# Mutating an antibody Fv against a DUF4248 protein

The target was a DUF4248 domain-containing protein from Bacteroidales.

Target sequence: MKNVIFKTRAYGWQELAILYAPDLTPESAAKRLTAWVNVNPALPQALKVVGWRKGQRVLTPLQVKTIVDYIGEP

Starting Fv, with VH and VL each numbered sequentially: VH: QVQLVQSGAEVKKPGSSVKVSCKASGYTFRLYVIHWVRQAPGQGLEWMGIIDPMEDHAYYNQRFKGRVTITADESTSTAYMELSSLRSEDTAVYYCARRGFPTAALDYWGQGTLVTVSS VL: DIVMTQTPLSLSVTPGQPASISCRSSQSLQRSEGIYALHWYLQKPGQSPQLLIYKAKRRASGVPDRFSGSGSGTDFTLKISRVEAEDVGVYYCMQNSGTSGTFGQGTKLEIK

Backbone model:
């Protein structure tokens, strides 16, 4: 029982992005995550409902869960 | 349905160039990195490089430095790999593959393009 | 450059028996807490490679649960709990950290 389980907690935007894209630089990973959030038709609005604001660098656990619910675990 | 469809087999002479195409469909092309990978007969997989259409950046395996150019045309959803100064050891099947999200792995592969280099 | 070394290079397995393939990198593949840009592919005879395991431990969609991945740092393992006839082919590990990529040499799996 040594499987890594993604923990739904507060993350920095770049910190979360690196989990999704460990093969990119931190800056490129952040841009990639932003593009993936914005291309999803419902996700930007779902994030607003849970208090997200454009340019937010640190996400609450609920905002992280919201992203994960739409695009999957990193 | 995600598909990557590559151009047909080619026979080339040493010293010439080949340009293999990879037409993508079933997804938003600019959001995904494309890798190029080759396989000589009876040999393993060899990574050649990538194109990131979103940032318009290409990165190459240094073993091919100066001989490989990888590009993308967003308007046709097509990636290209051009290998110049061909030698007999460049005979291989050339694959394009999509780097997925959130997997970060090569989740869809083209059918492969055989390039034969012979005099 | 990161070198990826697979062992064994070939194995022959009786159907229903387990199989294990090792992949070692010349340097750590750790990018973040428990996340590695290390993946496993199967190339069945006459086919393009297909993704089996991504980020060291996660099964790709449609991959049977008899396949599992484990490991950390520089040492990674693919296990098949019960080999079936359709598992024949060549298995590759691959790292793609930092805008580069490297495949292992491949492990050919055959049925006895």
């Amino acid at each position: 029982m040594k499987n890594v389980i993604f923990k739904t907690r507060a993350y920095g935007w770049q910190e979360l992005a690196i989990l999704y894209a460990p093969d990119l630089t931190p800056e490129s990973a952040a841009k990639r995550l932003t593009a993936w959030v914005n291309v999803n038709p419902a996700l930007p609005q779902a994030l607003k409902v849970v208090g997200w604001r454009k340019g937010q660098r640190v996400l609450t656990p609920l905002q992280v869960k919201t992203i994960v619910d739409y695009i999957g675990e990193p | 349905q995600v598909q990557l469809v590559q151009s047909g087999a080619e026979v080339k002479k040493p010293g010439s160039s080949v340009k293999v195409s990879c037409k993508a469909s079933g997804y938003t092309f600019r959001l995904y990195v494309i890798h190029w990978v080759r396989q000589a007969p009876g040999q393993g997989l060899e990574w050649m490089g990538i194109i990131d259409p979103m940032e318009d950046h290409a990165y190459y395996n240094q073993r091919f430095k100066g001989r490989v150019t990888i590009t993308a045309d967003e308007s046709t959803s097509t990636a290209y790999m051009e290998l110049s100064s061909l030698r007999s050891e460049d005979t291989a099947v050339y694959y394009c593959a999509r780097r997925g999200f959130p997997t970060a792995a090569l989740d869809y592969w083209g059918q492969g393009t055989l390039v034969t280099v012979s005099s | 450059d990161i070198v990826m070394t697979q062992t064994p290079l070939s194995l022959s397995v009786t159907p229903g028996q387990p199989a294990s393939i090792s992949c070692r990198s010349s340097q750590s593949l750790q990018r973040s807490e428990g996340i590695y840009a290390l993946h496993w592919y199967l190339q069945k005879p006459g086919q393009s490679p297909q993704l089996l395991i991504y980020k060291a431990k996660r099964r790709a969609s449609g991959v049977p649960d008899r396949f599992s991945g484990s490991g950390s740092g520089t040492d990674f393992t693919l296990k098949i709990s019960r080999v079936e006839a359709e598992d024949v082919g060549v298995y590759y590990c691959m790292q793609n950290s930092g805008t580069s990529g490297t495949f292992g040499q491949g492990t050919k799996l055959e049925i006895k």

All structures and binding outcomes here are predictions from a modelled interface, not measurements.

## Trial 1. VH Leu31Tyr + Asp52Asn

VH Leu31 lay against target Trp36 and Val39 and made a backbone hydrogen bond to target Arg32, which also formed a salt bridge with VH Asp52. The pair of mutations was predicted to be strongly deleterious.

VH Tyr31 lost target Trp36, VH Asn52 found no lasting partner, and nearby VH Glu55 lost its bonds to target Ser28 and Lys31. Removing a negative charge beside this basic stretch of helix was a likely cause, although the mutations were not tested apart.

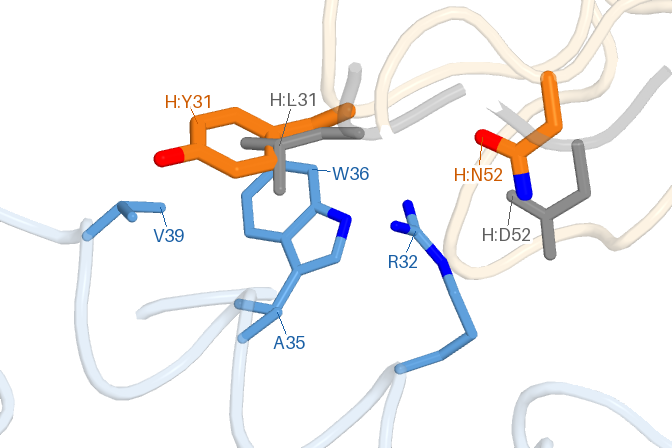
VH Leu31Tyr + Asp52Asn, with old side chains in gray, new ones in orange, and target Arg32, Ala35, Trp36 and Val39 in blue. Each close-up shows one of several predicted models, with close polar atoms joined by dashes; a bond that most other predictions lack is treated as absent in the text.

## Trial 2. VH Leu31Ile + Tyr32Glu + VL Lys55Trp

VH Leu31 and Tyr32 both touched target Trp36. VL Lys55 hydrogen-bonded to the backbone of target Leu19 and Tyr20 and contacted Pro22 and Pro74. The combination was predicted to be neutral, and the starting design remained the running best.

VH Ile31 met target Ala35 and Val39, VH Glu32 hydrogen-bonded to target Trp36, and VL Trp55 rested on target Pro22 and Asp23. These contacts may have offset the losses, which included the lysine's hydrogen bonds.

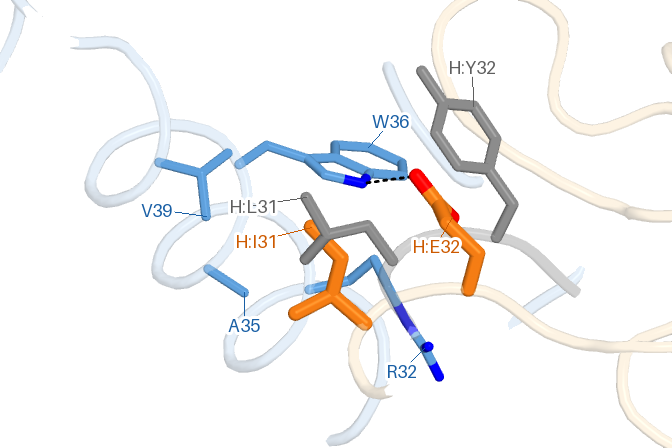
VH Leu31Ile + Tyr32Glu beside target Arg32, Ala35, Trp36 and Val39.

## Trial 3. VH Glu55Leu + Phe101Gly

VH Glu55 bonded to target Ser28 and Lys31, while VH Phe101 sat among target Tyr20, Arg32, Trp36 and Ile71. Replacing both was predicted to weaken binding.

Each new residue only grazed the target. Glycine has no side chain to fill a largely hydrophobic pocket, so the missing ring probably mattered, perhaps along with the lost polar contacts.

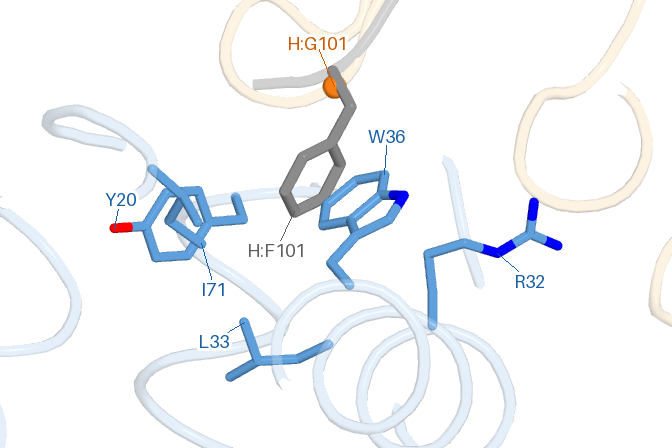
VH Phe101Gly among target Tyr20, Arg32, Trp36 and Ile71.

## Trial 4. VH Leu31Phe + Asp52Asn + VL Gly34Ala

VH Leu31 touched target Trp36 and Val39, VH Asp52 paired with target Arg32, and VL Gly34 had no regular partner. This set was predicted to weaken binding greatly.

The variant could not be placed reliably on the target, so its contacts offered no explanation. Sharing VH Asp52Asn and an aromatic VH residue 31 with trial 1, it may have suffered for the same reason.

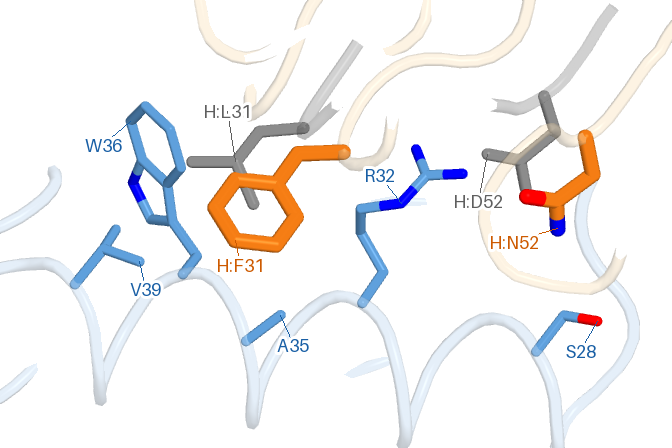
VH Leu31Phe + Asp52Asn near target Ser28, Arg32, Trp36 and Val39.

## Trial 5. VH Pro102Trp + VL Ile35Tyr + Thr99Tyr

VH Pro102 contacted target Tyr20, VL Ile35 lay on target Leu19 and Pro22, and VL Thr99 brushed target Asp23. The predicted effect was neutral.

VH Trp102 additionally reached target Trp36 and Ile71, VL Tyr35 exchanged target Pro22 for Pro74, and VL Tyr99 touched target Leu24 and hydrogen-bonded to Ser28. VL Ala37 also lost target Pro22, so the larger rings may have traded one area of packing for another.

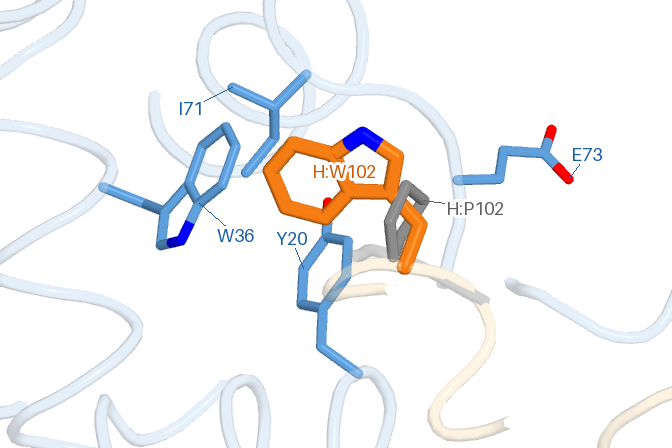
VH Pro102Trp with target Tyr20, Trp36, Ile71 and Glu73.

## Trial 6. VH Glu55Gln + Pro102Val + Ala104Met

VH Glu55 bonded to target Ser28 and Lys31, VH Pro102 touched target Tyr20, and VH Ala104 skimmed target Tyr20, Pro22 and Asp23. Predicted binding was essentially unchanged.

VH Gln55 lost the polar bonds, but VH Val102 added target Gly72 and VH Met104 settled against target Pro22. The salt bridge to target Lys31 thus seemed dispensable, at least with added packing elsewhere.

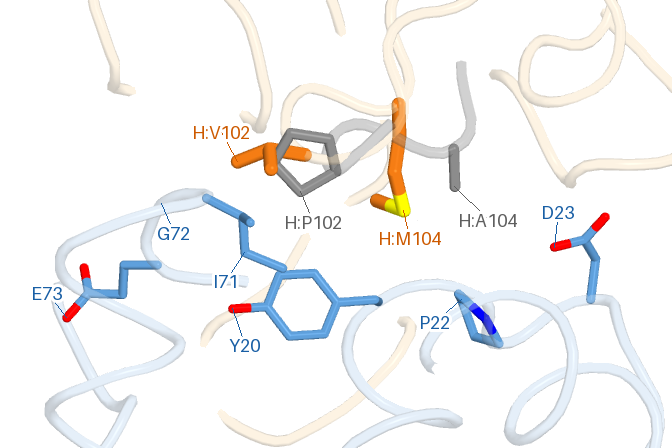
VH Pro102Val + Ala104Met beside target Tyr20, Pro22, Asp23 and Gly72.

## Trial 7. VH Leu31Glu + Met54Glu + VL Lys57Met

VH Leu31 covered target Trp36 and Val39, VH Met54 lay along target Lys31 and Arg32, and VL Lys57 scarcely reached target Val4. Together the mutations were predicted to be strongly deleterious.

VH Glu31 kept only its backbone bond, VH Glu54 grazed target Arg32, and VL Met57 had no stable contact. VH Glu55 also lost its salt bridge. Despite its positive charges, the target helix apparently needed nonpolar partners at one or both VH positions.

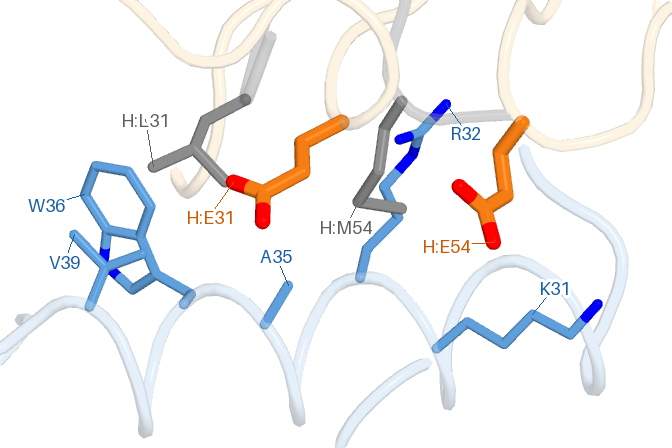
VH Leu31Glu + Met54Glu facing target Lys31, Arg32, Trp36 and Val39.

## Trial 8. VL Lys55Trp + Arg58Trp + Asn96Lys

VL Lys55 hydrogen-bonded to the backbone of target Leu19 and Tyr20, and VL Arg58 to that of target Pro74. VL Asn96 touched target Asp23. The prediction was a large weakening of binding.

No dependable arrangement of the complex emerged. Because VL Lys55Trp had been tolerated in trial 2, the other mutations, or the joint loss of both basic hydrogen-bond donors, were likelier causes.

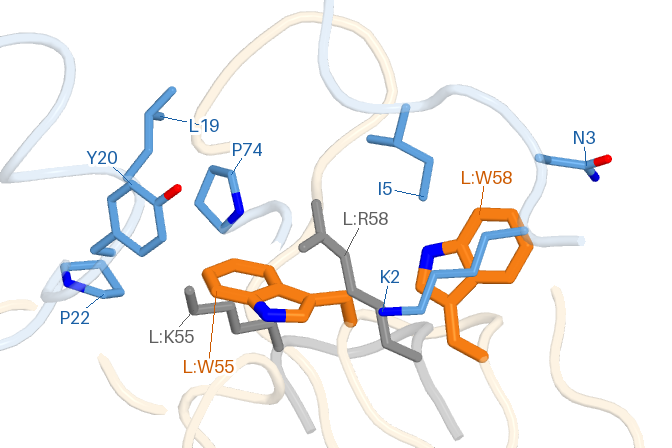
VL Lys55Trp + Arg58Trp near target Leu19, Tyr20, Pro22 and Pro74.

## Trial 9. VH Val33Glu + VL Ser32Trp + Lys55Trp

VH Val33 lightly touched target Arg32, VL Ser32 brushed target Ile18 and Leu19, and VL Lys55 bonded to the target backbone. These mutations were predicted to be strongly deleterious, leaving the starting design as the running best.

The binding orientation was too uncertain for contacts to be read. A buried charge or a crowded tryptophan was plausible, but neither was established.

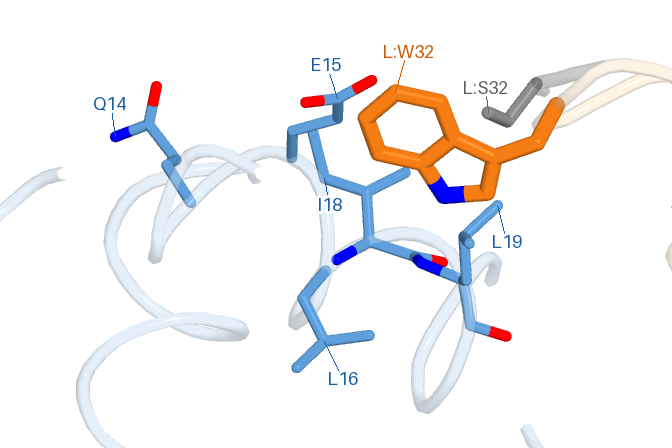
VL Ser32Trp, laid onto the earlier design's pose, beside target Glu15, Ile18 and Leu19.

## Trial 10. VH Met54Leu + VL Arg31Gly

VH Met54 lay along target Lys31 and Arg32. VL Arg31 touched target Pro22 and hydrogen-bonded to the backbone of Pro22 and Leu24. The pair was predicted to strengthen binding, and this variant became the running best.

VH Leu54 contacted target Arg32 and Ala35. VL Gly31 gave up the arginine's contacts, while VL Glu33 gained target Leu19 and VL Ile35 shifted from target Pro22 to Pro74. Leucine may have fitted the helix better, or removing the long arginine may have let the VL loop settle.

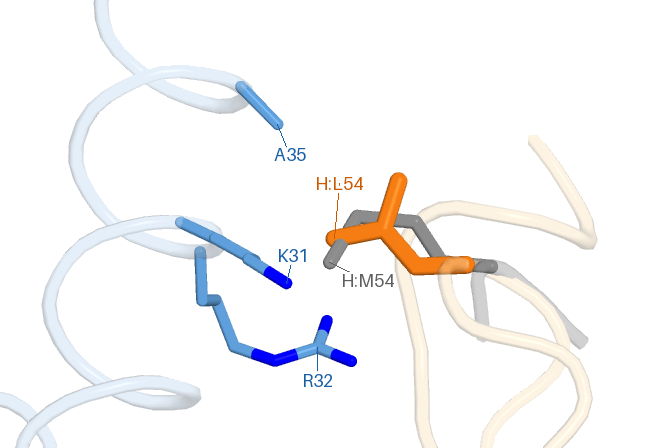
VH Met54Leu against target Lys31, Arg32 and Ala35.

## Trial 11. VH Tyr32Thr + VL Tyr36Trp + Ala37Phe

VH Tyr32 touched target Trp36, VL Tyr36 had no persistent target contact, and VL Ala37 met target Pro22. Predicted to be beneficial, all three mutations were carried into the new running best.

VL Phe37 spread across target Ile18, Leu19 and Pro22, whereas VH Thr32 only grazed target Arg32 and VL Trp36 made no lasting contact. VH Arg30, Leu31 and Val33 gained contacts with target Arg32, Ala35 and Leu24, respectively. Broader nonpolar packing may have outweighed the losses, including a salt bridge from VL Glu33 to target Arg9.

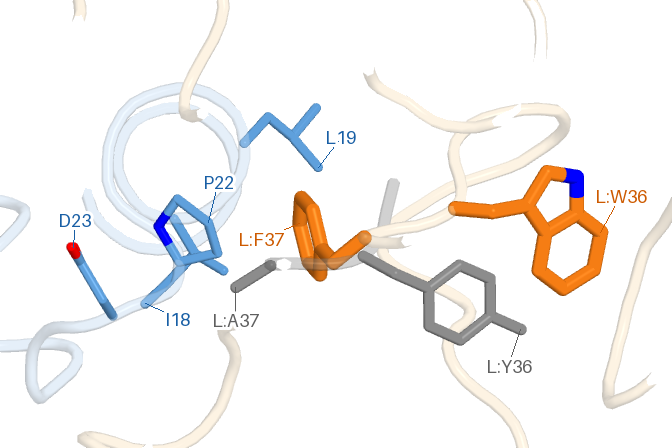
VL Tyr36Trp + Ala37Phe with target Ile18, Leu19, Pro22 and Asp23.

## Trial 12. VH Thr32Tyr + VL Gly31Leu + Phe37Ala

VH Thr32 and VL Gly31 made only glancing contact with target Arg32 and Leu19, respectively, while VL Phe37 covered target Ile18, Leu19 and Pro22. The set, which included two reversions, was predicted to strengthen binding and gave the new running best.

VH Tyr32 regained target Trp36, VL Leu31 and Ala37 both met target Pro22, and VH Arg99 added a hydrogen bond to the backbone of target Tyr20. Leucine may have supplied nonpolar cover that made the phenylalanine unnecessary, though its contribution was not isolated.

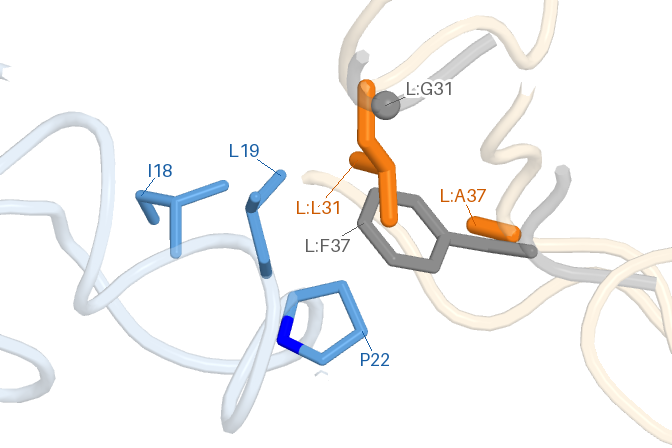
VL Gly31Leu + Phe37Ala beside target Ile18, Leu19 and Pro22.

## Trial 13. VH His57Lys + VL Lys57Ser + Ser97Leu

VH His57 brushed target Ser28, VL Lys57 rested on target Val4, and VL Ser97 skimmed target Pro22. The mutations were predicted to be neutral and were not kept.

VH Lys57 and VL Leu97 stayed marginal, and VL Ser57 only grazed target Met1 and Asn3. These side chains probably contributed little to the interface.

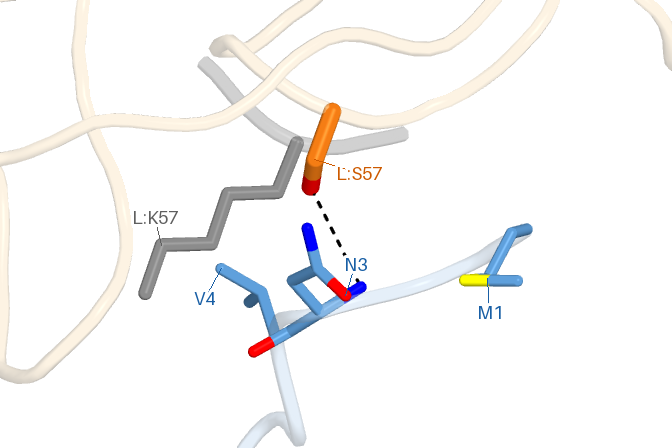
VL Lys57Ser near target Met1, Asn3 and Val4.

## Trial 14. VH Ile50Leu + VL Ser32Asp

VH Ile50 contacted target Asp23, and VL Ser32 target Leu19. With predicted binding about the same, the running best stood.

VH Leu50 preserved its contact. VL Asp32 formed a salt bridge with target Arg9 and a hydrogen bond with Tyr11, but approached target Glu15. That repulsion, along with the cost of stripping water from a charge, may have cancelled the gain.

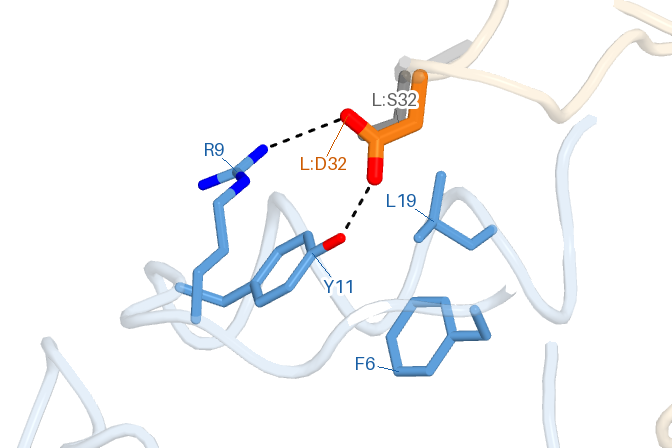
VL Ser32Asp among target Phe6, Arg9, Tyr11 and Leu19.

## Trial 15. VH Leu31Tyr + VL Gly34Ser + Asn96Asp

VH Leu31 lay against target Ala35, Trp36 and Val39, VL Gly34 grazed target Val4, and VL Asn96 shared a backbone-to-backbone hydrogen bond with target Asp23. The combination was predicted to be deleterious.

VH Tyr31 kept the leucine's contacts, and VL Ser34 bonded to the backbone of target Ile5. VL Asp96 retained its backbone bond but set a negative charge beside target Asp23, the likeliest source of the penalty.

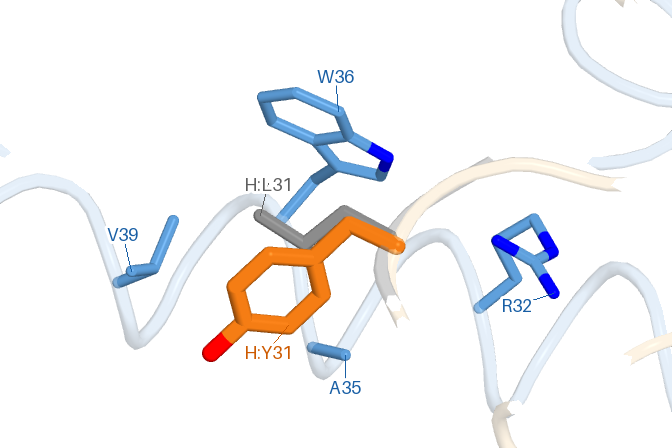
VH Leu31Tyr against target Arg32, Ala35, Trp36 and Val39.

## Trial 16. VL Ser32Asn + Asn96Asp

VL Ser32 touched target Leu19, and VL Asn96 bonded through its backbone to target Asp23. This pair was predicted to weaken binding.

VL Asn32 kept its contact and added a hydrogen bond to target Arg9, while VL Asp96 again lay close to target Asp23. The same result with different accompanying mutations supported the inference of charge repulsion.

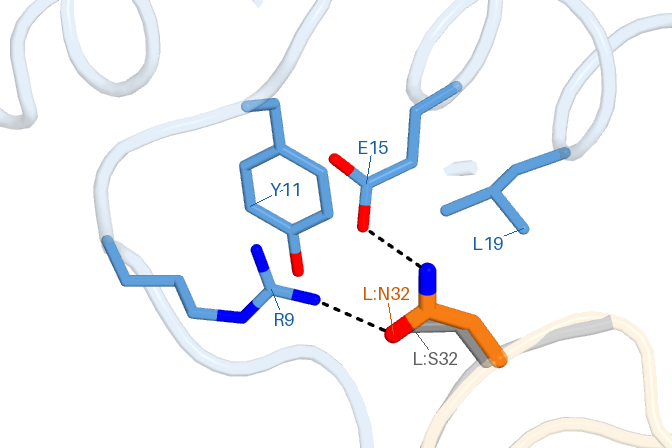
VL Ser32Asn with target Arg9, Tyr11, Glu15 and Leu19.

## The overall best and the target's preferences

The best design came from trial 12 and was predicted to bind far more strongly than the start. Its net mutations were VH Met54Leu + VL Arg31Leu + Tyr36Trp.

Final Fv: VH: QVQLVQSGAEVKKPGSSVKVSCKASGYTFRLYVIHWVRQAPGQGLEWMGIIDPLEDHAYYNQRFKGRVTITADESTSTAYMELSSLRSEDTAVYYCARRGFPTAALDYWGQGTLVTVSS VL: DIVMTQTPLSLSVTPGQPASISCRSSQSLQLSEGIWALHWYLQKPGQSPQLLIYKAKRRASGVPDRFSGSGSGTDFTLKISRVEAEDVGVYYCMQNSGTSGTFGQGTKLEIK

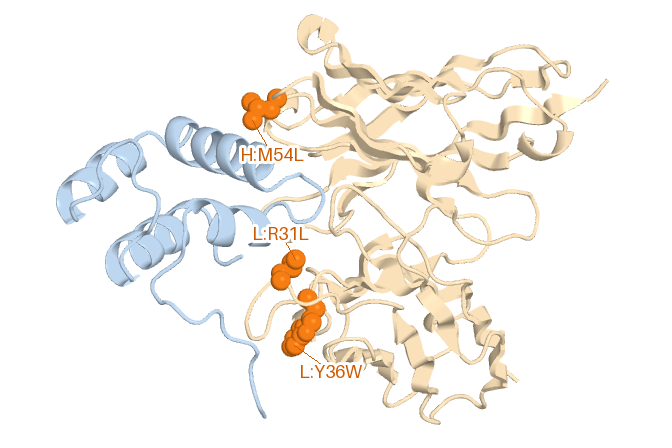
The final complex, with the target in pale blue, the binder in pale orange, and side chains differing from the start as orange spheres.

Along the helix bearing target Arg32 and Trp36, the predictions favored nonpolar packing around a well-placed acid: leucines at VH 31 and 54, aromatic rings at VH 32 and 101, and VH Asp52 paired with target Arg32. VH Glu55 appeared more replaceable.

At the target loop, they favored VL Leu31 and Ala37 against Pro22, with positive VH Arg99 and uncharged VL Asn96 beside Asp23. Basic VL Lys55 and Arg58 supplied hydrogen bonds to the target backbone. The contacts did not explain any contribution from VL Trp36.

Because every trial combined mutations, these assignments remain inferences. The predictions argued against neutralizing VH Asp52, removing the ring of VH Phe101, placing acids at VH 31, 33 or 54, putting tryptophans at both VL 55 and 58, and giving VL 96 a charge of either sign.